This antibody Fv, a VH paired with a VL, is designed against HypC, a bacterial hydrogenase assembly protein that acts as a small chaperone in the maturation of nickel-iron hydrogenases. Every pose and every effect on binding described here is a structure prediction model's estimate; nothing has been measured.

Target sequence, HypC: MCLGIPGKVIEIWEEAGTRMSTVEFGGTTKTVCLAYLPDMQVGEYTIVHAGFAITRLDEASANETLQMFADLGVLDDELAGEQPDRHETPGDMKRNSA

Starting design, VH then VL: VH: QVQLVQSGAEVKKPGSSVKVSCKASGGSIINEIISWVRQAPGQGLEWMGWILSIFGLINYAQKFQGRVIITADESSNTAYMELNSLKSEDTAVYYCAKHFIEEDDETGYDYPVALDIWGQGTMVTVSS VL: DIVLTQTPLSLPVSLGDQASISCRSSQSLLDSDGNTMLHWYLQKPGQSPKLLIYKVSNRFSGVPDRFSGSGSGTDFTLKISRVEAEDLGVYFCSQINLVLPTTFGAGTKLELK

In silico complex, binder last:
Amino acid sequence: MCLGIPGKVIEIWEEAGTRMSTVEFGGTTKTVCLAYLPDMQVGEYTIVHAGFAITRLDEASANETLQMFADLGVLDDELAGEQPDRHETPGDMKRNSA
Amino acid sequence: QVQLVQSGAEVKKPGSSVKVSCKASGGSIINEIISWVRQAPGQGLEWMGWILSIFGLINYAQKFQGRVIITADESSNTAYMELNSLKSEDTAVYYCAKHFIEEDDETGYDYPVALDIWGQGTMVTVSS
Amino acid sequence: DIVLTQTPLSLPVSLGDQASISCRSSQSLLDSDGNTMLHWYLQKPGQSPKLLIYKVSNRFSGVPDRFSGSGSGTDFTLKISRVEAEDLGVYFCSQINLVLPTTFGAGTKLELK
Repeated sequence: MCLGIPGKVIEIWEEAGTRMSTVEFGGTTKTVCLAYLPDMQVGEYTIVHAGFAITRLDEASANETLQMFADLGVLDDELAGEQPDRHETPGDMKRNSA
Repeated sequence: QVQLVQSGAEVKKPGSSVKVSCKASGGSIINEIISWVRQAPGQGLEWMGWILSIFGLINYAQKFQGRVIITADESSNTAYMELNSLKSEDTAVYYCAKHFIEEDDETGYDYPVALDIWGQGTMVTVSS
Repeated sequence: DIVLTQTPLSLPVSLGDQASISCRSSQSLLDSDGNTMLHWYLQKPGQSPKLLIYKVSNRFSGVPDRFSGSGSGTDFTLKISRVEAEDLGVYFCSQINLVLPTTFGAGTKLELK
């Protein structure tokens, strides 16, 4: 299974009784459902699958994870605190092709 | 390509339960988002719920909450839908179907889209 | 719940005709990421539904280019430029939502006159 990189929760709201969030992956934001991690807070990091937050990470753990991917050549150095300014997962970590 | 094969037709009495199986081949069922959809004779399609088993994510339509149990078993590569307290209006063809996933190439963020692979359907008849 | 209303419910055609099927949603299907998760399925007699069009206008693999989808917000249309015998059956629109239940239109039966 290919999982995306950790993203930072920057906004939370409620929709139809379910907590929803905006999650930032570098400079790109996506809407992420918090139904299965309902105690997530702004500023925390998550790993997302199928539109749902599945793992909760503090900033230190998220930065370690991002640095590990950068060291393996999978991530842009800026996401791990290095230049250049890119936010994609190197190597195209797709789970499926449709 | 994933294929989904369902268990055979069943005839049930009111008040009983049915458990329909959905066996995957060509992929692992625990990595797929599997929805259950039913169709009463001559009627449209009604979504019952979905499961993404590898992360323990399950969602039931409100109408079926408390009566439906959706599970998956990795070792047999099979998803199940159990419907309890059957009534005559539960007579329908029951389908399992999987969502395909689109992925954002830059971030690896992924999200479910349409139901691309459907099982053949299982007729469940509830009668006295 | 999001209600999808299809019109017409029955559409008699001759082979070679153009066909147009409407799906109207009770609320906008444009999500906060700019996606519209409105999909079209065909159910041929005695078969399971099959995916035709996803996200309004994208033809699924193997679907002929005589099928096209369009629309935005609450109003969506499926068109068949030249109906063939294998196109007969019931067409469903559907919407998928992470929060609200997935719903389907009641269906449009495409049938010979």

Residues are numbered sequentially along each chain as shown. In the modelled complex, VH does most of the work. From CDR-H2, W50 and L57 rest on the target's Y36 and F52, while F55 covers M1, H49 and I54. The backbone of I58 hydrogen-bonds to Y36. CDR-H3 reaches across the middle of the site: D104 forms a salt bridge with K30, Y109 lies against F25, K30, V48 and G51, and D110 hydrogen-bonds to H49 and the backbone of A50. VL holds the other edge, with S32 and D33 at T31, L98 over G51 and F52, and V99 on T18 and M20. The site is thus a greasy patch with a few positive charges and exposed strand backbone around it.

## Variant 1: VH I33→Y, L57→T, I58→L

What happens when CDR-H1 gains a tyrosine at 33 while CDR-H2 takes threonine at 57 and leucine at 58? The predicted effect is negative, and the incumbent stays. In the incumbent, I33 only grazes A50, L57 covers Y36 and F52, and I58 offers its backbone to Y36. The model finds no trustworthy placement for the variant, so its new contacts can't be read. Threonine is smaller and more polar than leucine, which probably suits Y36 and F52 less well, but the three mutations can't be separated.

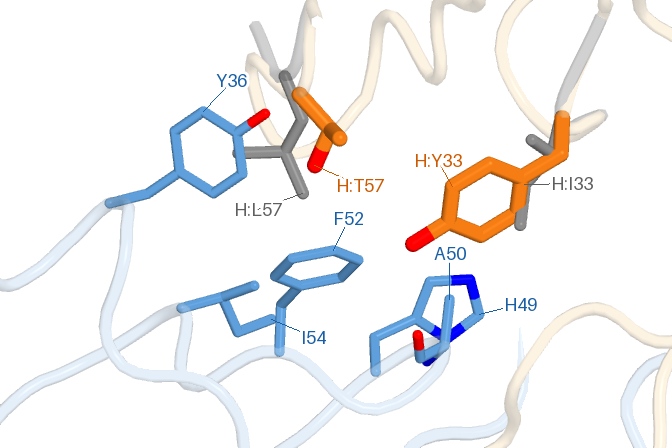
VH L57→T and I33→Y near the target's Y36, H49, A50, F52 and I54, laid onto the earlier pose; old side chains are gray, new ones orange, target residues blue. Dashes in these pictures mark polar contacts in a single prediction; the text follows the consensus of the predictions, so the two can differ.

## Variant 2: VH D110→R

Can the aspartate at 110 in CDR-H3 give way to arginine? This variant scores below the incumbent in the model, which is therefore retained. D110 hydrogen-bonds to H49 and to the backbone of A50, and its own backbone pairs with A50 and G51. With arginine, no reliable pose emerges. Since this is the only mutation, the loss belongs to it: a long, positively charged side chain likely cannot replace a short acidic one here.

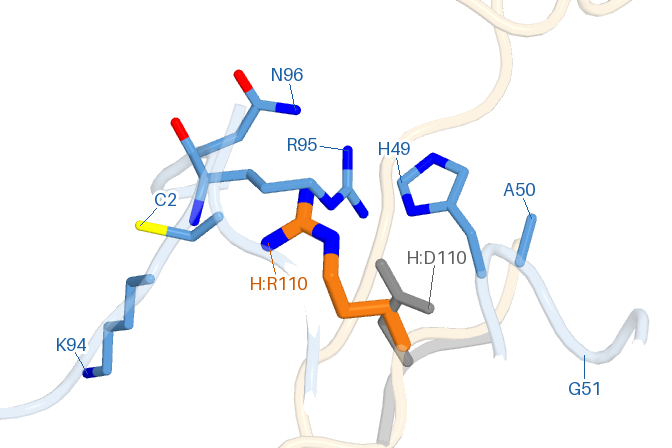
VH D110→R with the target's C2, H49, A50, G51, K94, R95 and N96, the variant laid onto the earlier pose.

## Variant 3: VL L100→Y

What does a tyrosine bring at position 100, in CDR-L3? It is predicted to be advantageous, and the variant becomes the new incumbent. L100 merely brushes A16; Y100 settles against it. Its neighbors move too, with L98 gaining M20 and V99 trading T18 for E15 and A16. The larger aromatic ring probably gives this edge of VL more surface to share with the target, and no other mutation competes for the credit.

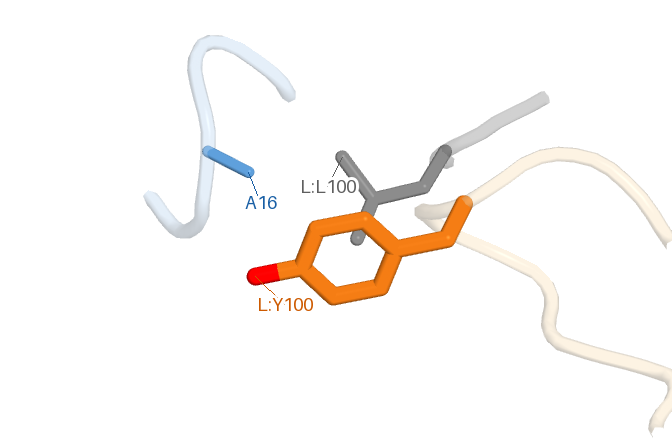
VL L100→Y beside the target's A16.

## Variant 4: VH D105→P, VL S28→L, L30→Y

Three residues without steady target contacts change together: D105 in CDR-H3 becomes proline, while S28 and L30 in CDR-L1 become leucine and tyrosine. Is there room to spare? The variant scores far below the incumbent in the prediction, and the incumbent holds. No dependable pose results. Lost contacts cannot explain this, because there were none to lose. Proline restricts a loop's backbone, which may matter in CDR-H3, but the trial doesn't isolate it.

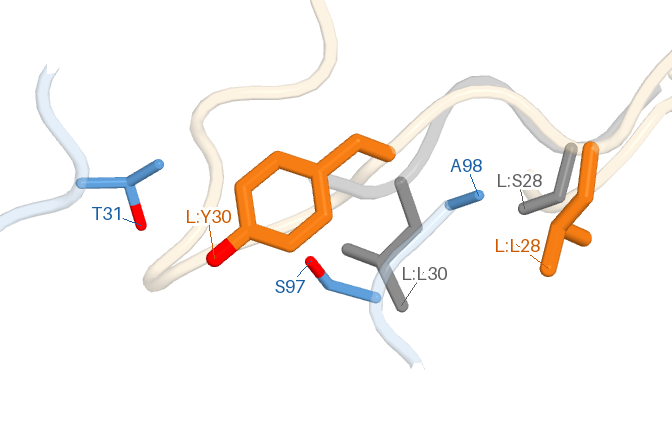
VL L30→Y and S28→L near the target's T31, S97 and A98, the variant laid onto the earlier pose.

## Variant 5: VH D104→W, D105→V, D110→T

What if CDR-H3 sheds three acidic residues at once, for tryptophan at 104, valine at 105 and threonine at 110? The predicted effect is positive, and this variant takes over as incumbent. D104's salt bridge with K30 is replaced by W104 lying against the same lysine. V105 just grazes R86. T110 gives up the hydrogen bond to H49 yet keeps those to A50 and G51, and adds contact with M93. The pose shifts, and F55 gains L3. A broad aromatic ring can cover a lysine's carbon chain, which may offset the lost charge pair, though the gain belongs to the trio.

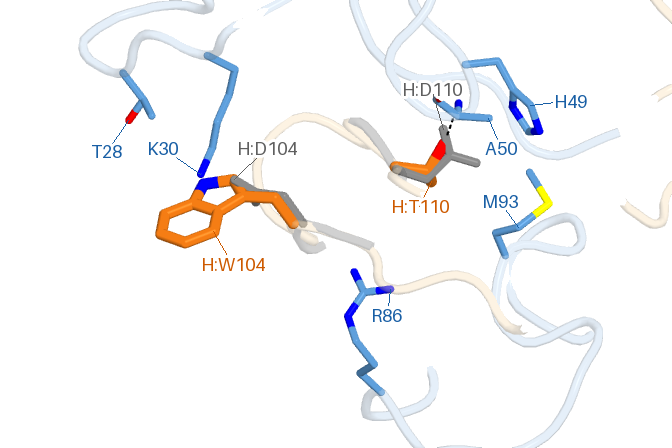
VH D110→T and D104→W with the target's T28, K30, H49, A50, R86 and M93, the old binder laid onto the new pose.

## Variant 6: VH E102→Q, VL S32→N

Do two modest polar swaps matter, glutamine for E102 in CDR-H3 and asparagine for S32 in CDR-L1? Together they are predicted to be tolerated, with no clear change, so the incumbent is kept. Q102 picks up contact with E88, where E102 had no steady partner. N32 loses the hydrogen bond that S32 makes to T31 and only skims W13 and T31. The small gain and small loss may cancel.

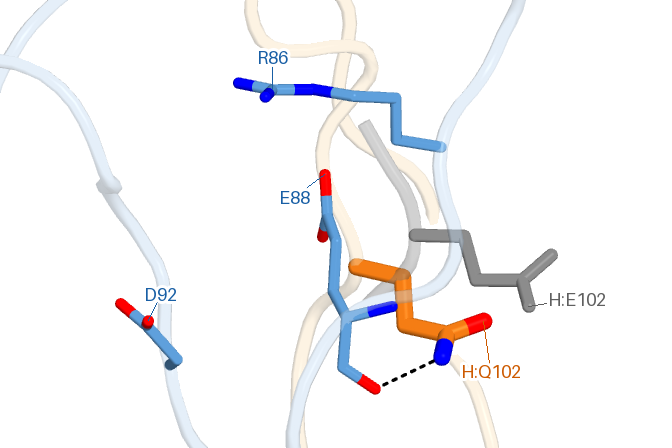
VH E102→Q near the target's R86, E88 and D92.

## Variant 7: VH L57→F, F100→Y, Y109→R

How does the interface take phenylalanine at 57 in CDR-H2, with tyrosine at 100 and arginine at 109 in CDR-H3? The combination is predicted to be strongly damaging, and the incumbent remains. Before the change, L57 touches Y36, F100 touches E88, and Y109 covers F25, K30 and V48 while hydrogen-bonding to the backbone of T31. Afterward the model offers no pose worth reading. Arginine would set a positive charge near K30 in place of an aromatic ring, a plausible cause, but not an isolated one.

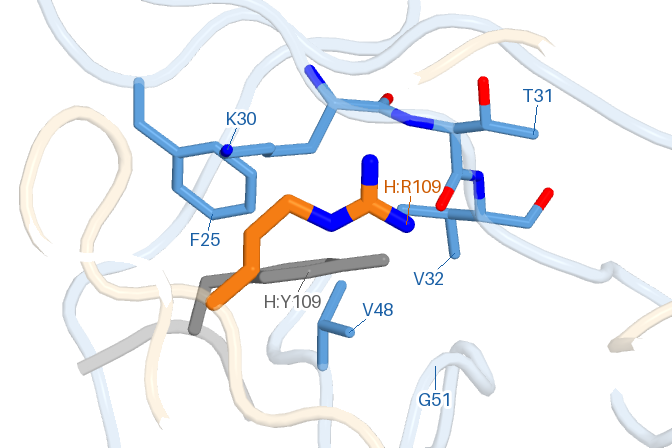
VH Y109→R with the target's F25, K30, T31, V32, V48 and G51, the variant laid onto the earlier pose.

## Variant 8: VH F55→M, VL V99→N

Can methionine stand in for F55 in CDR-H2 while asparagine replaces V99 in CDR-L3? This pair is expected to reduce affinity greatly, leaving the incumbent in place. F55 spans M1, L3, H49 and I54, and V99 sits on E15 and M20. Neither replacement can be placed with confidence. Asparagine is polar where valine is greasy, and methionine lacks an aromatic ring; either loss could contribute, and the trial doesn't say which dominates.

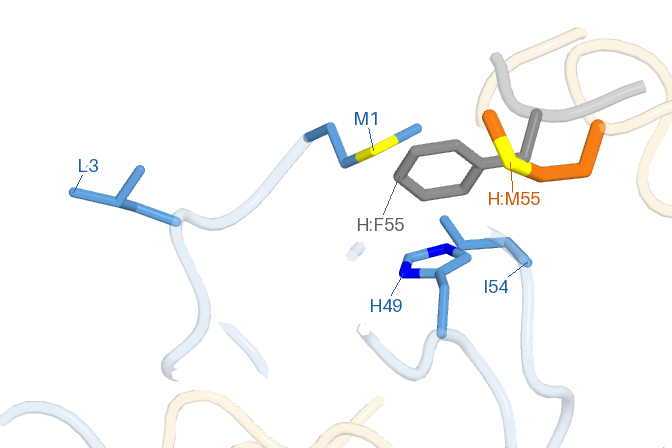
VH F55→M with the target's M1, L3, H49 and I54.

## Variant 9: VH I58→W, E103→Y

What do two large aromatics do, tryptophan at 58 in CDR-H2 and tyrosine at 103 in CDR-H3? The predicted effect is neutral, and the incumbent carries on. W58 keeps the backbone hydrogen bond to Y36, a contact that doesn't depend on side-chain identity. E103 leaves R86, and Y103 only skims C2 and H87. The pose shifts, and VL V99 adds T18. Giving up an acidic partner for R86 may be balanced elsewhere.

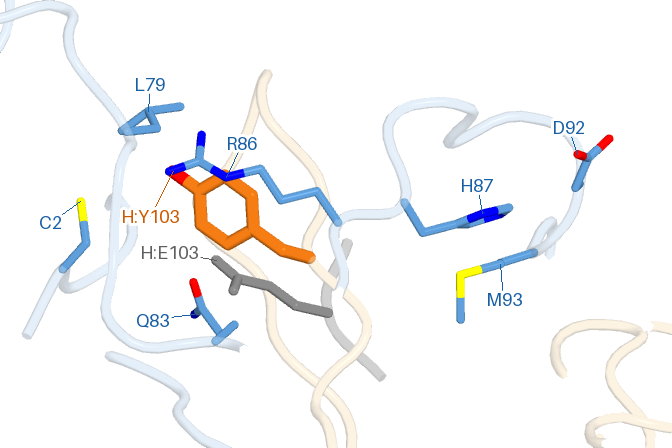
VH E103→Y among the target's C2, L79, Q83, R86, H87, D92 and M93.

## Variant 10: VH W104→P

Does the tryptophan at 104 in CDR-H3 carry weight, or would proline do? The single mutation scores far below the incumbent in the model, so W104 stays. P104 has no steady partner, whereas W104 lies on K30. The pose also shifts, costing F55 its contact with L3 and VL L98 its contact with G51. Proline is much smaller and has no aromatic ring to cover the lysine, which likely explains part of the loss.

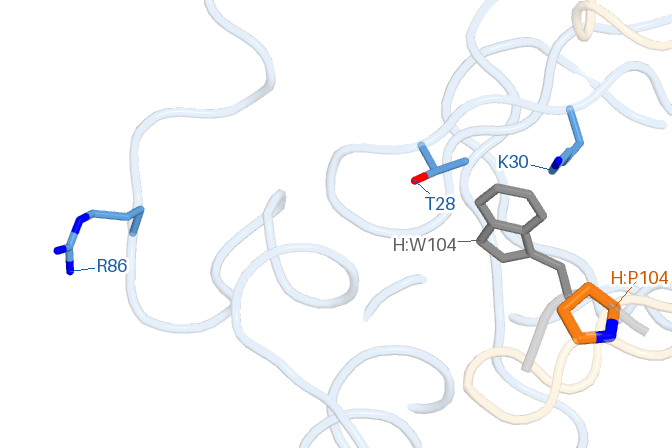
VH W104→P near the target's T28, K30 and R86.

## Variant 11: VH E102→Q, VL D33→Y

E102→Q returns, now beside tyrosine at D33 in CDR-L1. Is this pair as mild as the last? No: it is predicted to be severely damaging, and the incumbent is unchanged. D33 rests on K30 and T31 and hydrogen-bonds to T31, both side chain and backbone. The variant has no dependable pose. Because E102→Q was tolerated in the same incumbent beside another mutation, suspicion falls on D33→Y, which removes a negative charge next to K30.

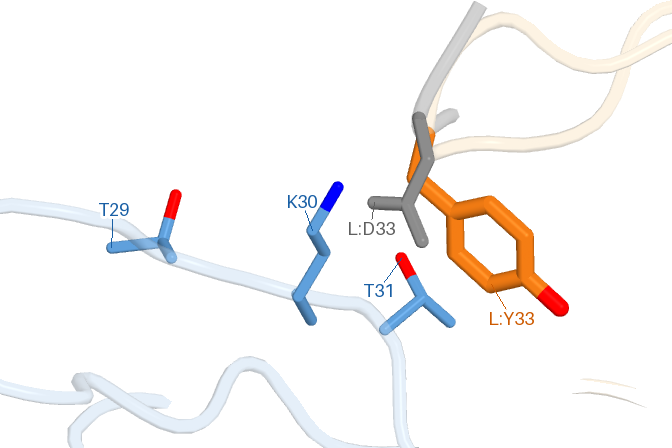
VL D33→Y with the target's T29, K30 and T31, the variant laid onto the earlier pose.

## Variant 12: VH L57→M, I101→L

Can two greasy residues be swapped for greasy relatives, methionine at 57 in CDR-H2 and leucine at 101 in CDR-H3? The variant scores above the incumbent in the prediction and replaces it. M57 touches both Y36 and F52, where L57 had held only Y36. L101 moves from M93 to A50 as the pose shifts. Methionine's flexible, nonpolar chain probably suits this pocket of aromatics, though the credit is shared.

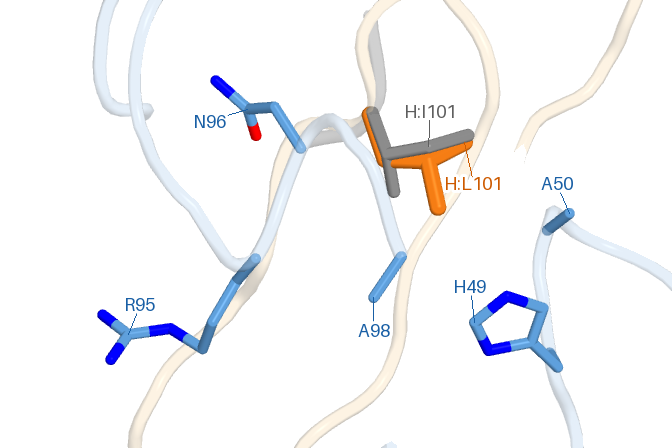
VH I101→L with the target's H49, A50, R95, N96 and A98, the old binder laid onto the new pose.

## Variant 13: VH I33→W, E106→T

Would a tryptophan at 33 in CDR-H1 help, alongside threonine at 106 in CDR-H3? The pair is expected to reduce affinity, and the incumbent survives. Yet the contacts look richer: W33 reaches A50 and F52, where I33 barely met A50, and T106 finds E82 and P84, where E106 had nothing steady. The pose shifts, but the listed contacts don't explain the loss. More contact is not always a better prediction.

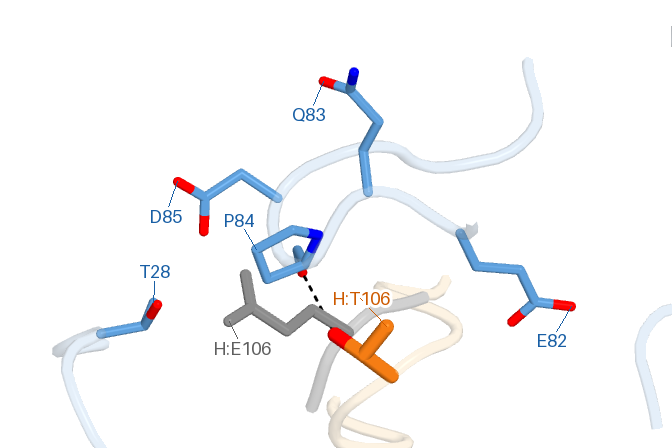
VH E106→T near the target's T28, E82, Q83, P84 and D85.

## Variant 14: VH Y109→D, VL L98→P

What if Y109 in CDR-H3 becomes aspartate and L98 in CDR-L3 becomes proline? The effect is predicted to be heavily negative, so the incumbent stands. D109 keeps only V48, losing F25, K30 and the backbone of T31. P98 exchanges C33, G51 and F52 for M20. With the pose displaced, VL D33 also loses T31. A small charged residue is a poor replacement for a large aromatic on a greasy surface, though both mutations cost contacts.

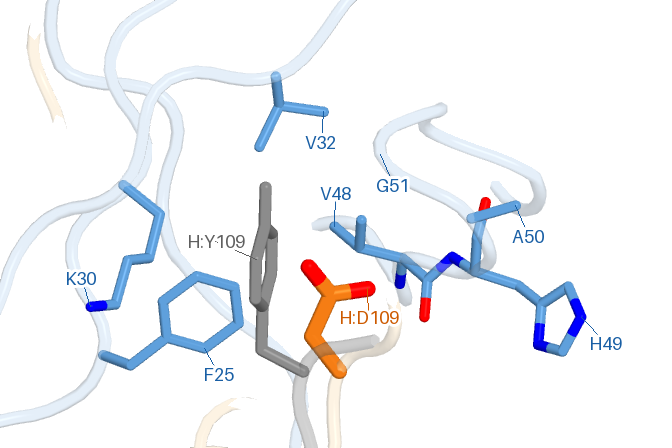
VH Y109→D with the target's F25, K30, V32, V48, H49, A50 and G51.

## Variant 15: VH N31→E, Y111→L

Do glutamate at 31 in CDR-H1 and leucine at 111 in CDR-H3 change anything? Jointly they are predicted to be advantageous, and the variant becomes the incumbent. The contacts hardly explain why: E31 touches M1 just as N31 did, and L111 grazes A50 and G51 just as Y111 did. The benefit belongs to the pair, its source unresolved.

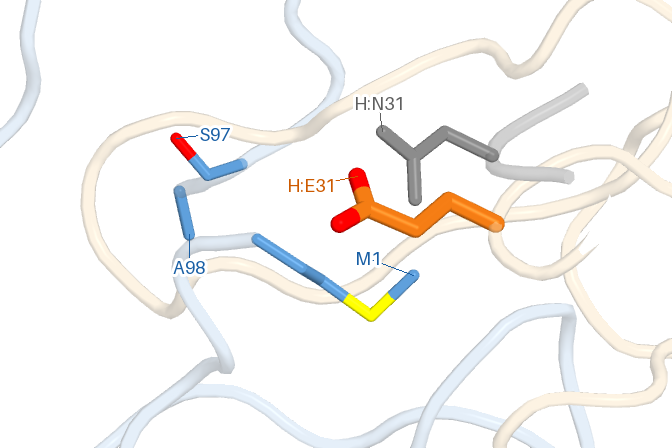
VH N31→E near the target's M1, S97 and A98.

## Variant 16: VH N59→H, Y109→F

How much does Y109's hydroxyl matter, if phenylalanine replaces it while histidine replaces N59 in CDR-H2? The model sees essentially no difference, and the incumbent keeps its place. F109 still covers F25, K30, V48 and G51, but the hydrogen bond to T31's backbone is gone. H59 skims Y36 as N59 did. The aromatic surface thus appears to matter more than the hydroxyl.

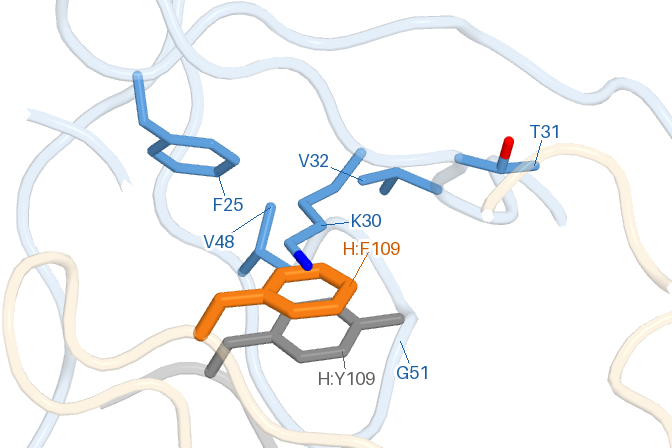
VH Y109→F with the target's F25, K30, T31, V32, V48 and G51.

## Variant 17: VH F55→S, T110→S

Can serine serve at both 55 in CDR-H2 and 110 in CDR-H3? The predicted effect is negative, and the incumbent is not displaced. S110 preserves every hydrogen bond T110 makes to A50 and G51. S55, however, only grazes M1, H49 and I54 and loses L3, while E31 drops M1 as the pose shifts. Serine is too small and polar to replace phenylalanine's greasy surface, the likelier source of the loss.

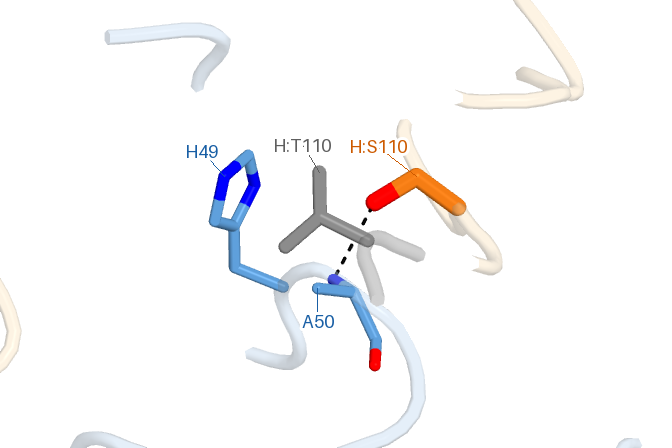
VH T110→S with the target's H49 and A50.

## The final design and what this target wants

The overall best is the variant with N31→E and Y111→L, which also carries every earlier mutation that was kept. It is predicted to bind far better than the starting design.

Final design, VH then VL: VH: QVQLVQSGAEVKKPGSSVKVSCKASGGSIIEEIISWVRQAPGQGLEWMGWILSIFGMINYAQKFQGRVIITADESSNTAYMELNSLKSEDTAVYYCAKHFLEEWVETGYTLPVALDIWGQGTMVTVSS VL: DIVLTQTPLSLPVSLGDQASISCRSSQSLLDSDGNTMLHWYLQKPGQSPKLLIYKVSNRFSGVPDRFSGSGSGTDFTLKISRVEAEDLGVYFCSQINLVYPTTFGAGTKLELK

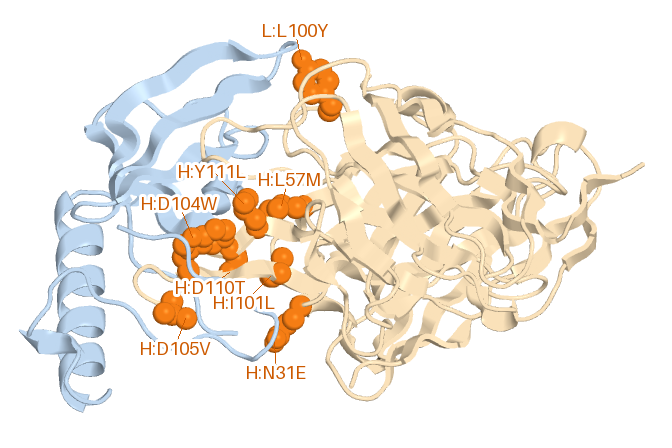
The whole final complex, target pale blue and binder pale orange, with side chains that differ from the start as orange spheres.

The predictions favor a greasy, partly aromatic VH surface. At 55, phenylalanine over M1, L3, H49 and I54 outranks methionine and serine, though each was tried with a partner. At 57, an unbranched, flexible methionine over Y36 and F52 looks best; threonine and phenylalanine appeared only in losing groups. Position 109 wants an aromatic ring against F25, K30 and V48: phenylalanine is tolerated, while arginine and aspartate sit in heavily losing pairs or groups. At 104, tryptophan over K30 is favored, and proline is clearly costly. Position 110 wants something small and polar beside A50 and G51, not arginine.

On VL, keep the acidic D33 by K30 and T31, keep L98 and V99 greasy, and place tyrosine at 100 against A16. Avoid bulk at VH 33, where both aromatics tried came in losing combinations. Above all, avoid adding positive charge near K30 or H49, and don't count contacts alone: some predicted gains and losses here have no visible cause.